The target was dUTPase from Bacillota.

Target sequence: MHLKPEEIYSKFNEVNIKIKIPKGLLLLLIRQINRHLEVLRYEEGVIDDFAIHENIANTEMIMTKVLILMAEPYNRKEILLELNIAEFLVLRECVHLNLQLMGMHNQKYQDFVRQIESIYSMLNKKDIKEYRDYINNYKENRATLN

Starting minibinder sequence: MNPRKIVRKLVRLVRKFFRAVDSGNKPSVSDFKDDLDDIDEDIVESDSDDSSDSEEEQLKEILRKIIKKLIEEFQ

All structures, and every judgement of whether binding rose, fell or held steady, were computed rather than measured.

## Trial 1: L70V

Leu70, on the binder's third helix, rested against the target's Ile30 and Met70. Shortening it to valine was predicted to weaken binding, and the starting sequence remained the working design. The variant could not be placed reliably on the target, so its contacts were unknown, but valine may have lacked the reach to meet these hydrophobic partners.

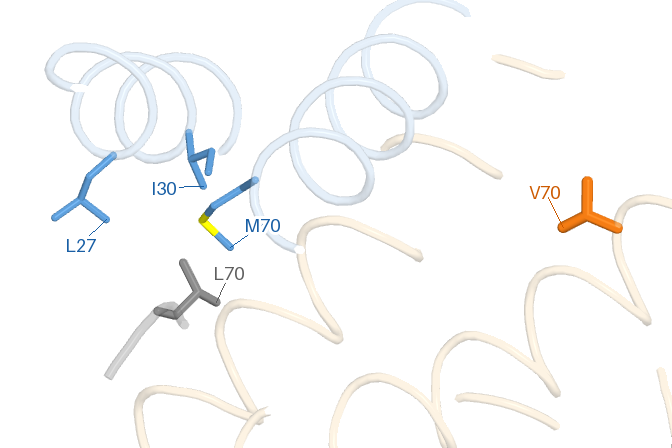
L70V overlaid on the earlier design's pose, with the old side chain gray, the new one orange and target Leu27, Ile30 and Met70 blue. Throughout, dashed lines are the polar contacts of just the one model drawn; some don't hold up in repeat predictions, and the text doesn't count them.

## Trial 2: F74N

Asparagine replaced Phe74, which lay against target Leu27 near the end of the third helix. The predicted effect was positive, and the edit was kept. Asn74 only grazed Leu27, while binder Phe18 now packed against it. Removing one ring may have let the other settle more fully onto the target.

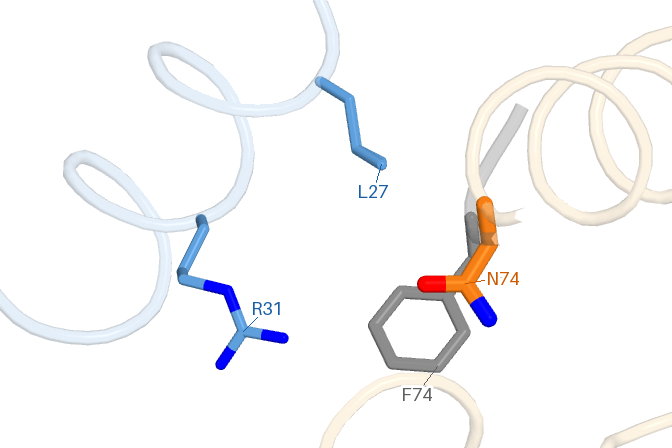
F74N beside target Leu27 and Arg31.

## Trial 3: V14S

On the binder's first helix, Val14 contacted target Asn34, Met63 and Leu67. With serine there, the design was predicted to bind far worse and was dropped. Ser14 merely brushed those residues and Ile30. Binder Val11 lost its packing with target Leu37, although binder Leu70 gained contact with Leu67. A likely cost was moving a hydroxyl out of water into largely nonpolar surroundings.

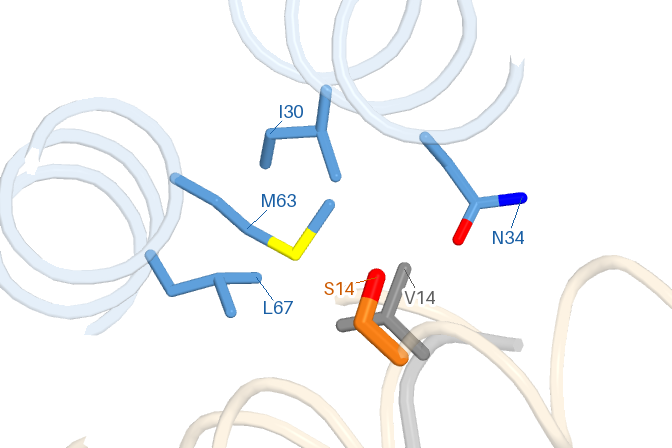
V14S among target Ile30, Asn34, Met63 and Leu67.

## Trial 4: D22Q

Asp22 of the first helix formed a salt bridge with target Arg31. Changing it to glutamine was predicted to weaken binding greatly, so aspartate stayed. Gln22 found no lasting partner on the target, suggesting that a neutral amide could not replace the attraction between opposite charges.

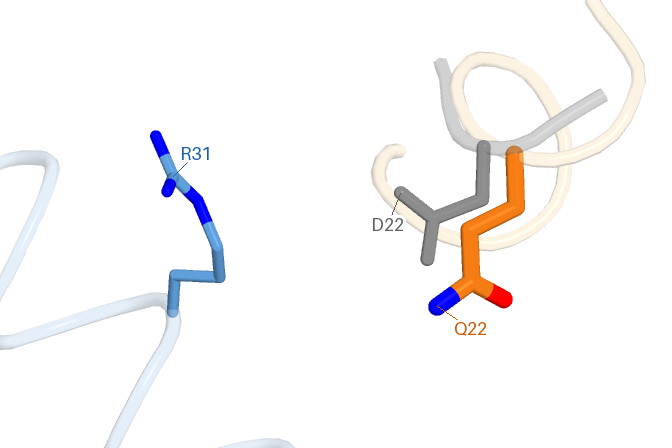
D22Q with target Arg31.

## Trial 5: V11A

This edit trimmed Val11, a first-helix residue that packed against target Leu37 and Glu60. The variant ranked better and became the working design. Ala11 made only light contact with those residues and Met63, while binder Val7 gained packing against target Met61. The smaller side chain may have allowed this stretch of helix to seat more comfortably.

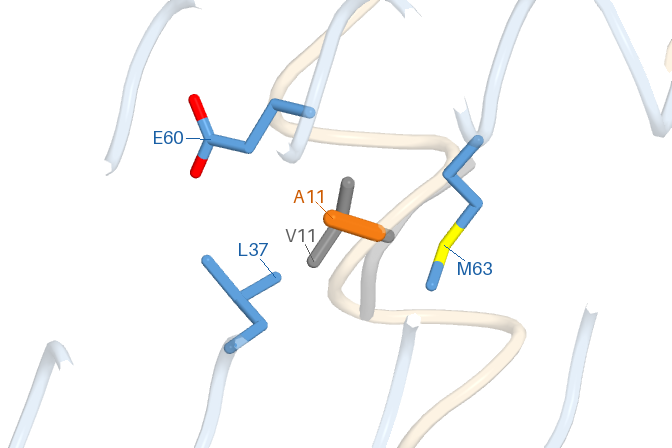
V11A facing target Leu37, Glu60 and Met63.

## Trial 6: V7I/R15G/F18R/I66L

Four binder residues changed together. Val7 had touched target Glu60, Met61 and Thr64, and Arg15 had formed a salt bridge with target Glu38. Phe18 had covered the target's Leu27, Ile30, Arg31 and Asn34, and Ile66 had met its Leu67.

The predicted effect was strongly negative, and the set was discarded. No dependable bound arrangement emerged. Arginine at position 18 might have been repelled by target Arg31, and glycine might have loosened the helix, but no edit could be singled out.

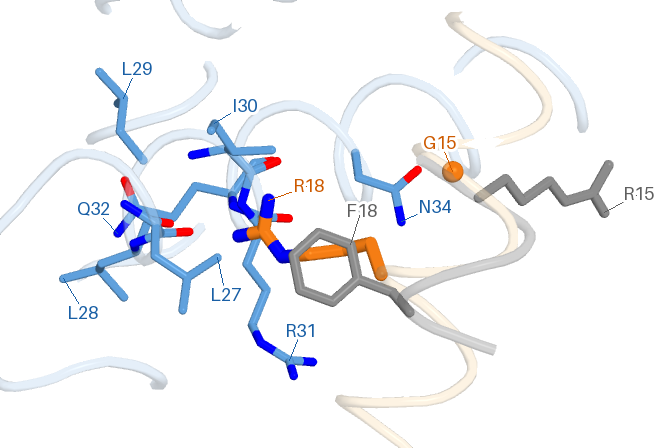
F18R and R15G overlaid on the earlier design's pose, with target residues including Leu27, Ile30, Arg31 and Asn34.

## Trial 7: R8K

Arg8, on the first helix, sat near another positive residue, target Arg41. Substituting lysine left predicted binding about the same, and the edit was not adopted. Lys8 lightly touched target Glu60. Since the charge was preserved, the electrostatic balance probably changed little.

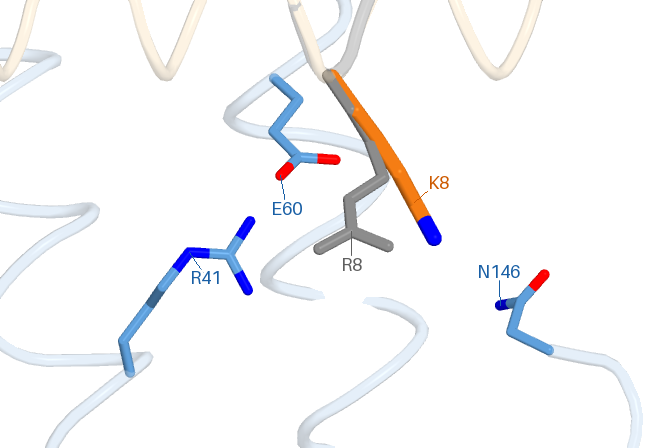
R8K with target Arg41, Glu60 and Asn146.

## Trial 8: R15A/D34E/I62Q/E73L

Binder Arg15 had paired with target Glu38, and binder Glu73 had leaned on target Leu27. Asp34 and Ile62, on the binder's second and third helices, had no persistent target contact. Together the edits were predicted to strengthen binding, and all four entered the working design.

Leu73 packed against both Leu27 and Met70 of the target. Ala15 skimmed target Asn34, Gln62 skimmed target Ile68, and Glu34 stayed unengaged. Binder Lys69 also no longer lay near the like charge of target Lys23. A leucine matched to a hydrophobic patch was a plausible source of the gain, though it was never tested alone. The salt bridge to Glu38 was dispensable in this combination.

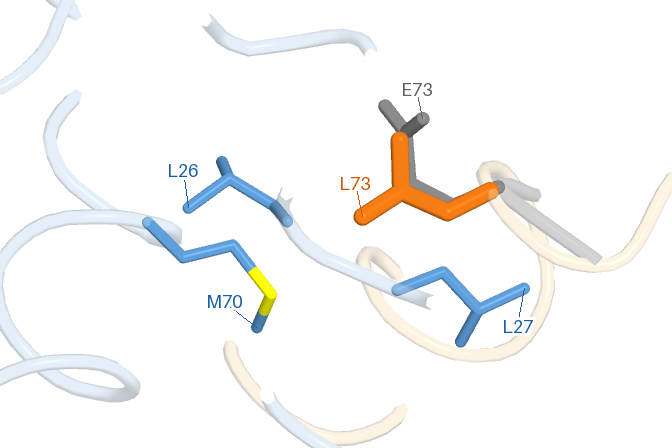
E73L beside target Leu26, Leu27 and Met70.

## Trial 9: R8K

The lysine edit recurred in the updated working design, where Arg8 just reached target Glu60. The variant ranked about the same, and arginine was retained. Lys8 did form a salt bridge with Glu60, but the cost of shedding water may have offset the attraction.

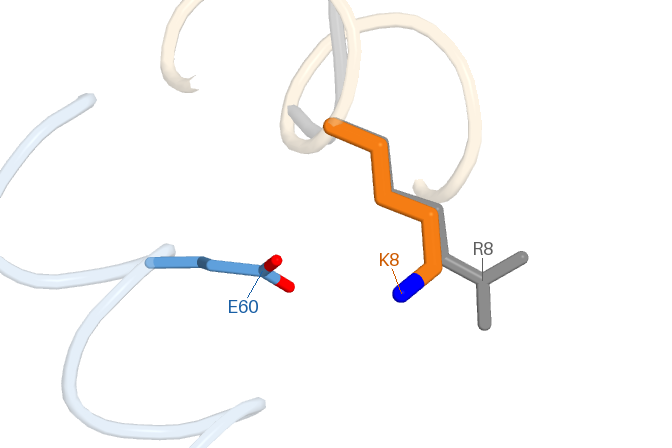
R8K with target Glu60.

## Trial 10: V14L/F18L/Q58E/Q62K

Binder Val14 had packed against target Asn34, Met63 and Leu67, and Phe18 against target Leu27, Ile30, Arg31 and Asn34. On the third helix, Gln58 had no steady partner and Gln62 grazed target Ile68. The combination ranked far worse and was set aside.

Leu14 packed against target Ile30 and Met63, while Leu18 held only Arg31 and Asn34. Neither Glu58 nor Lys62 engaged the target. Binder Val7 and Leu70 also lost target Met61 and Ile30, respectively. Extra bulk at position 14, the missing ring at 18, or both may have disturbed the fit along the interface.

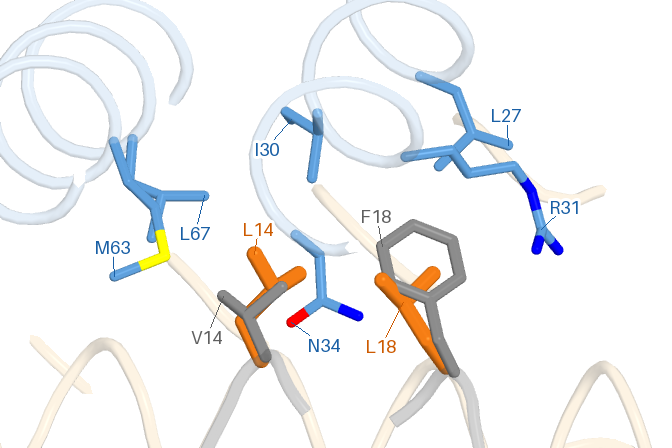
V14L and F18L with target Leu27, Ile30, Arg31, Asn34, Met63 and Leu67.

## Trial 11: D49P

Proline replaced Asp49, a binder loop residue with no stable target contact. The predicted effect was roughly neutral, and the edit was not carried forward. Pro49 was equally detached, and the loop presumably tolerated its restricted backbone.

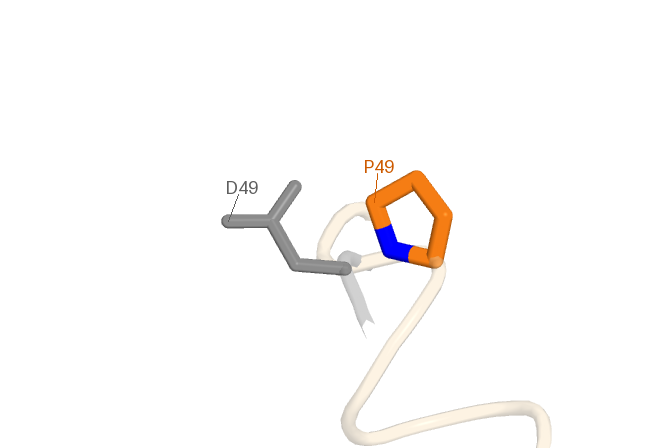
D49P, with no target residue near enough to be drawn.

## Trial 12: V14A

Binder Val14, still against target Asn34, Met63 and Leu67, was cut back to alanine. The variant was predicted to bind about as well as the working design, which kept valine. Ala14 retained packing only with Met63, but other binder residues gained contacts: Val7 a backbone hydrogen bond to target Thr64, Ala11 packing with target Glu60, and Ile66 packing with target Ile68. These may have compensated. The contrast with serine suggested that polarity was more costly here than small size.

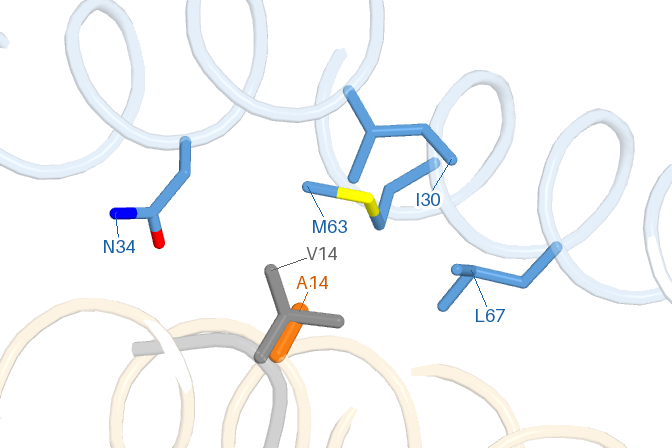
V14A among target Ile30, Asn34, Met63 and Leu67.

## Trial 13: F17D/E55L/Q62F/K65F

Binder Phe17, Gln62 and Lys65 had made glancing contacts with target Leu27, Ile68 and Ala71, respectively, while Glu55 had no regular partner there. The edits were predicted to weaken binding sharply, and none was kept. The variant's placement was too uncertain for contacts to explain the result. One possibility was that an acid in place of Phe17 destabilized the binder's own fold.

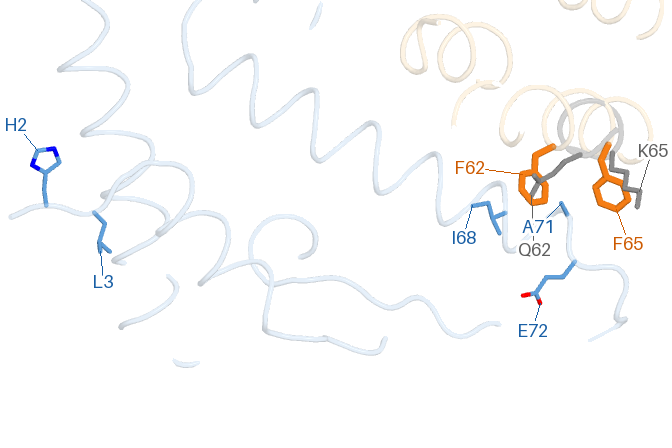
Q62F and K65F with target residues including Ile68, Ala71 and Glu72.

## Trial 14: K65R

Lys65, on the third helix, lay in faint contact with target Ala71. Arginine made no appreciable difference to predicted binding, so lysine stayed. Arg65 touched Ala71 just as lightly, consistent with a peripheral position where either positive side chain would serve.

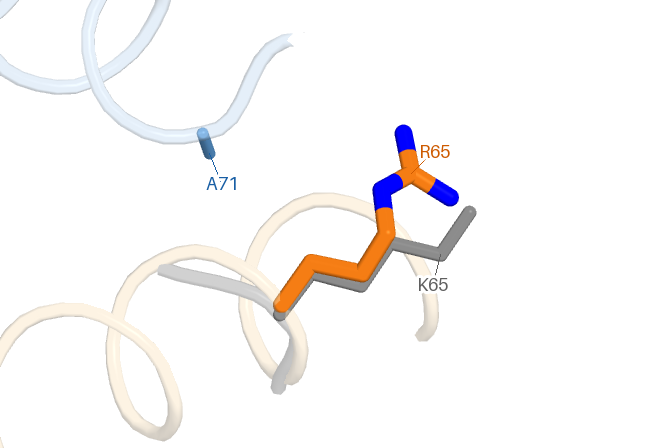
K65R beside target Ala71.

## Trial 15: R8K/A11F/F18L/E55D

Binder Arg8 had brushed target Glu60, and Ala11 had brushed target Asn34, Leu37 and Glu60. Phe18 had spanned target Leu27, Ile30, Arg31 and Asn34, while Glu55 was unengaged. This variant was predicted to bind worse and was not retained.

Phe11 packed against target Leu37, Glu60 and Met63, but binder Val7 lost its hold on Glu60, Met61 and Thr64. Leu18 again gave up target Leu27 and Ile30, and Lys8 and Asp55 had no steady partners. Binder Phe17 and Leu73 picked up target Leu27 and Leu26, respectively, while binder Lys69 approached target Lys23. The ring at position 11 may have propped the helix away from the target, though its effect could not be separated from the others.

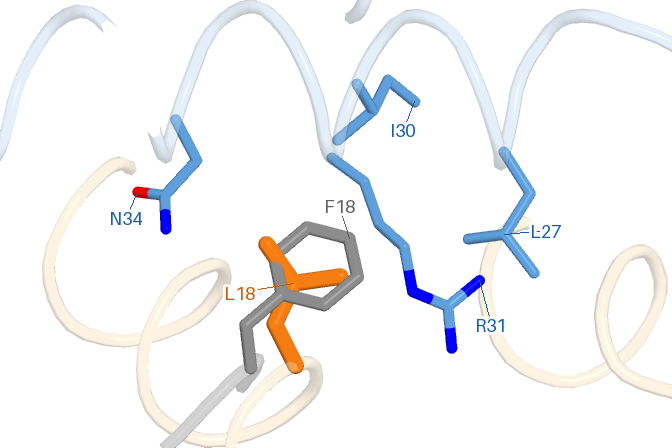
F18L with target Leu27, Ile30, Arg31 and Asn34.

## Trial 16: M1V/F18V/Q62N/I66S

Met1, at the binder's tip, had no sustained target contact. Phe18 had lain across target Leu27, Ile30, Arg31 and Asn34, Gln62 had grazed target Ile68, and Ile66 had rested on target Leu67. The predicted effect was large and negative, leaving the working design unchanged.

Val1 remained free, and Val18 kept only target Asn34. Asn62 met target Ala71, and Ser66 both packed against Leu67 and hydrogen-bonded to its backbone. Despite some new packing elsewhere, binder Val14, Leu70 and Leu73 lost target Asn34, Leu67 and Met70, respectively, and binder Arg12 came near target Arg41. Shrinking two hydrophobic side chains probably cost more than the hydrogen bond returned.

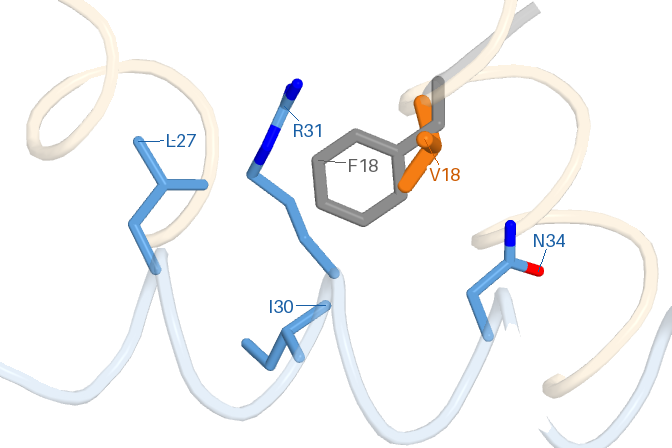
F18V with target Leu27, Ile30, Arg31 and Asn34.

## The final design

The best design was the one from trial 8, carrying V11A/R15A/D34E/I62Q/E73L/F74N. It was predicted to bind far better than the start, and its interface was modelled with confidence.

Final sequence: MNPRKIVRKLARLVAKFFRAVDSGNKPSVSDFKEDLDDIDEDIVESDSDDSSDSEEEQLKEQLRKIIKKLIELNQ

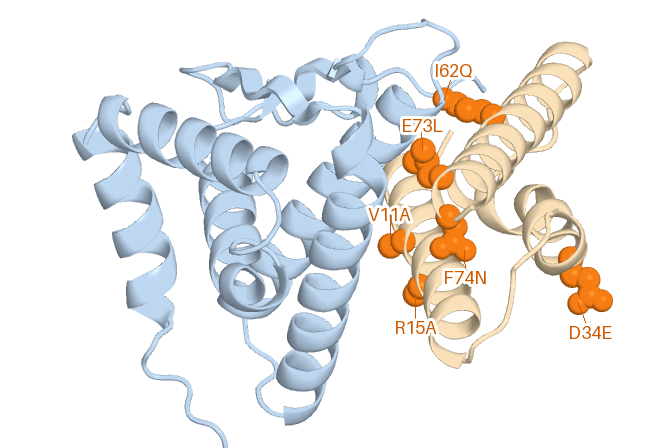
The final complex, with the target pale blue, the binder pale orange and side chains that differ from the start as orange spheres.

## What the predictions favored

The predictions favored a mostly hydrophobic face built from two binder helices. On the first, Val7 met target Glu60, Met61 and Thr64, and Leu10 met target Thr64 and Leu67. Position 11 did best with alanine, and position 14 with a small nonpolar residue, valine or alanine. Phe18 supplied a broad ring across target Leu27, Ile30, Arg31 and Asn34, and Asp22 supplied a negative charge for Arg31. On the third helix, Ile66, Leu70 and Leu73 together covered target Leu27, Ile30, Leu67 and Met70 with large aliphatic side chains, and Lys69 also lay against Met70. Asparagine was preferred to phenylalanine at position 74.

Single edits argued against a hydroxyl at binder position 14, a neutral amide at 22 and a shorter side chain at 70. Replacing Phe18 or adding bulk at 11 or 14 was also disfavored, though only ever tested alongside other edits. A new salt bridge or hydrogen bond did not ensure better predicted binding, and the designs that advanced all preserved the central hydrophobic packing.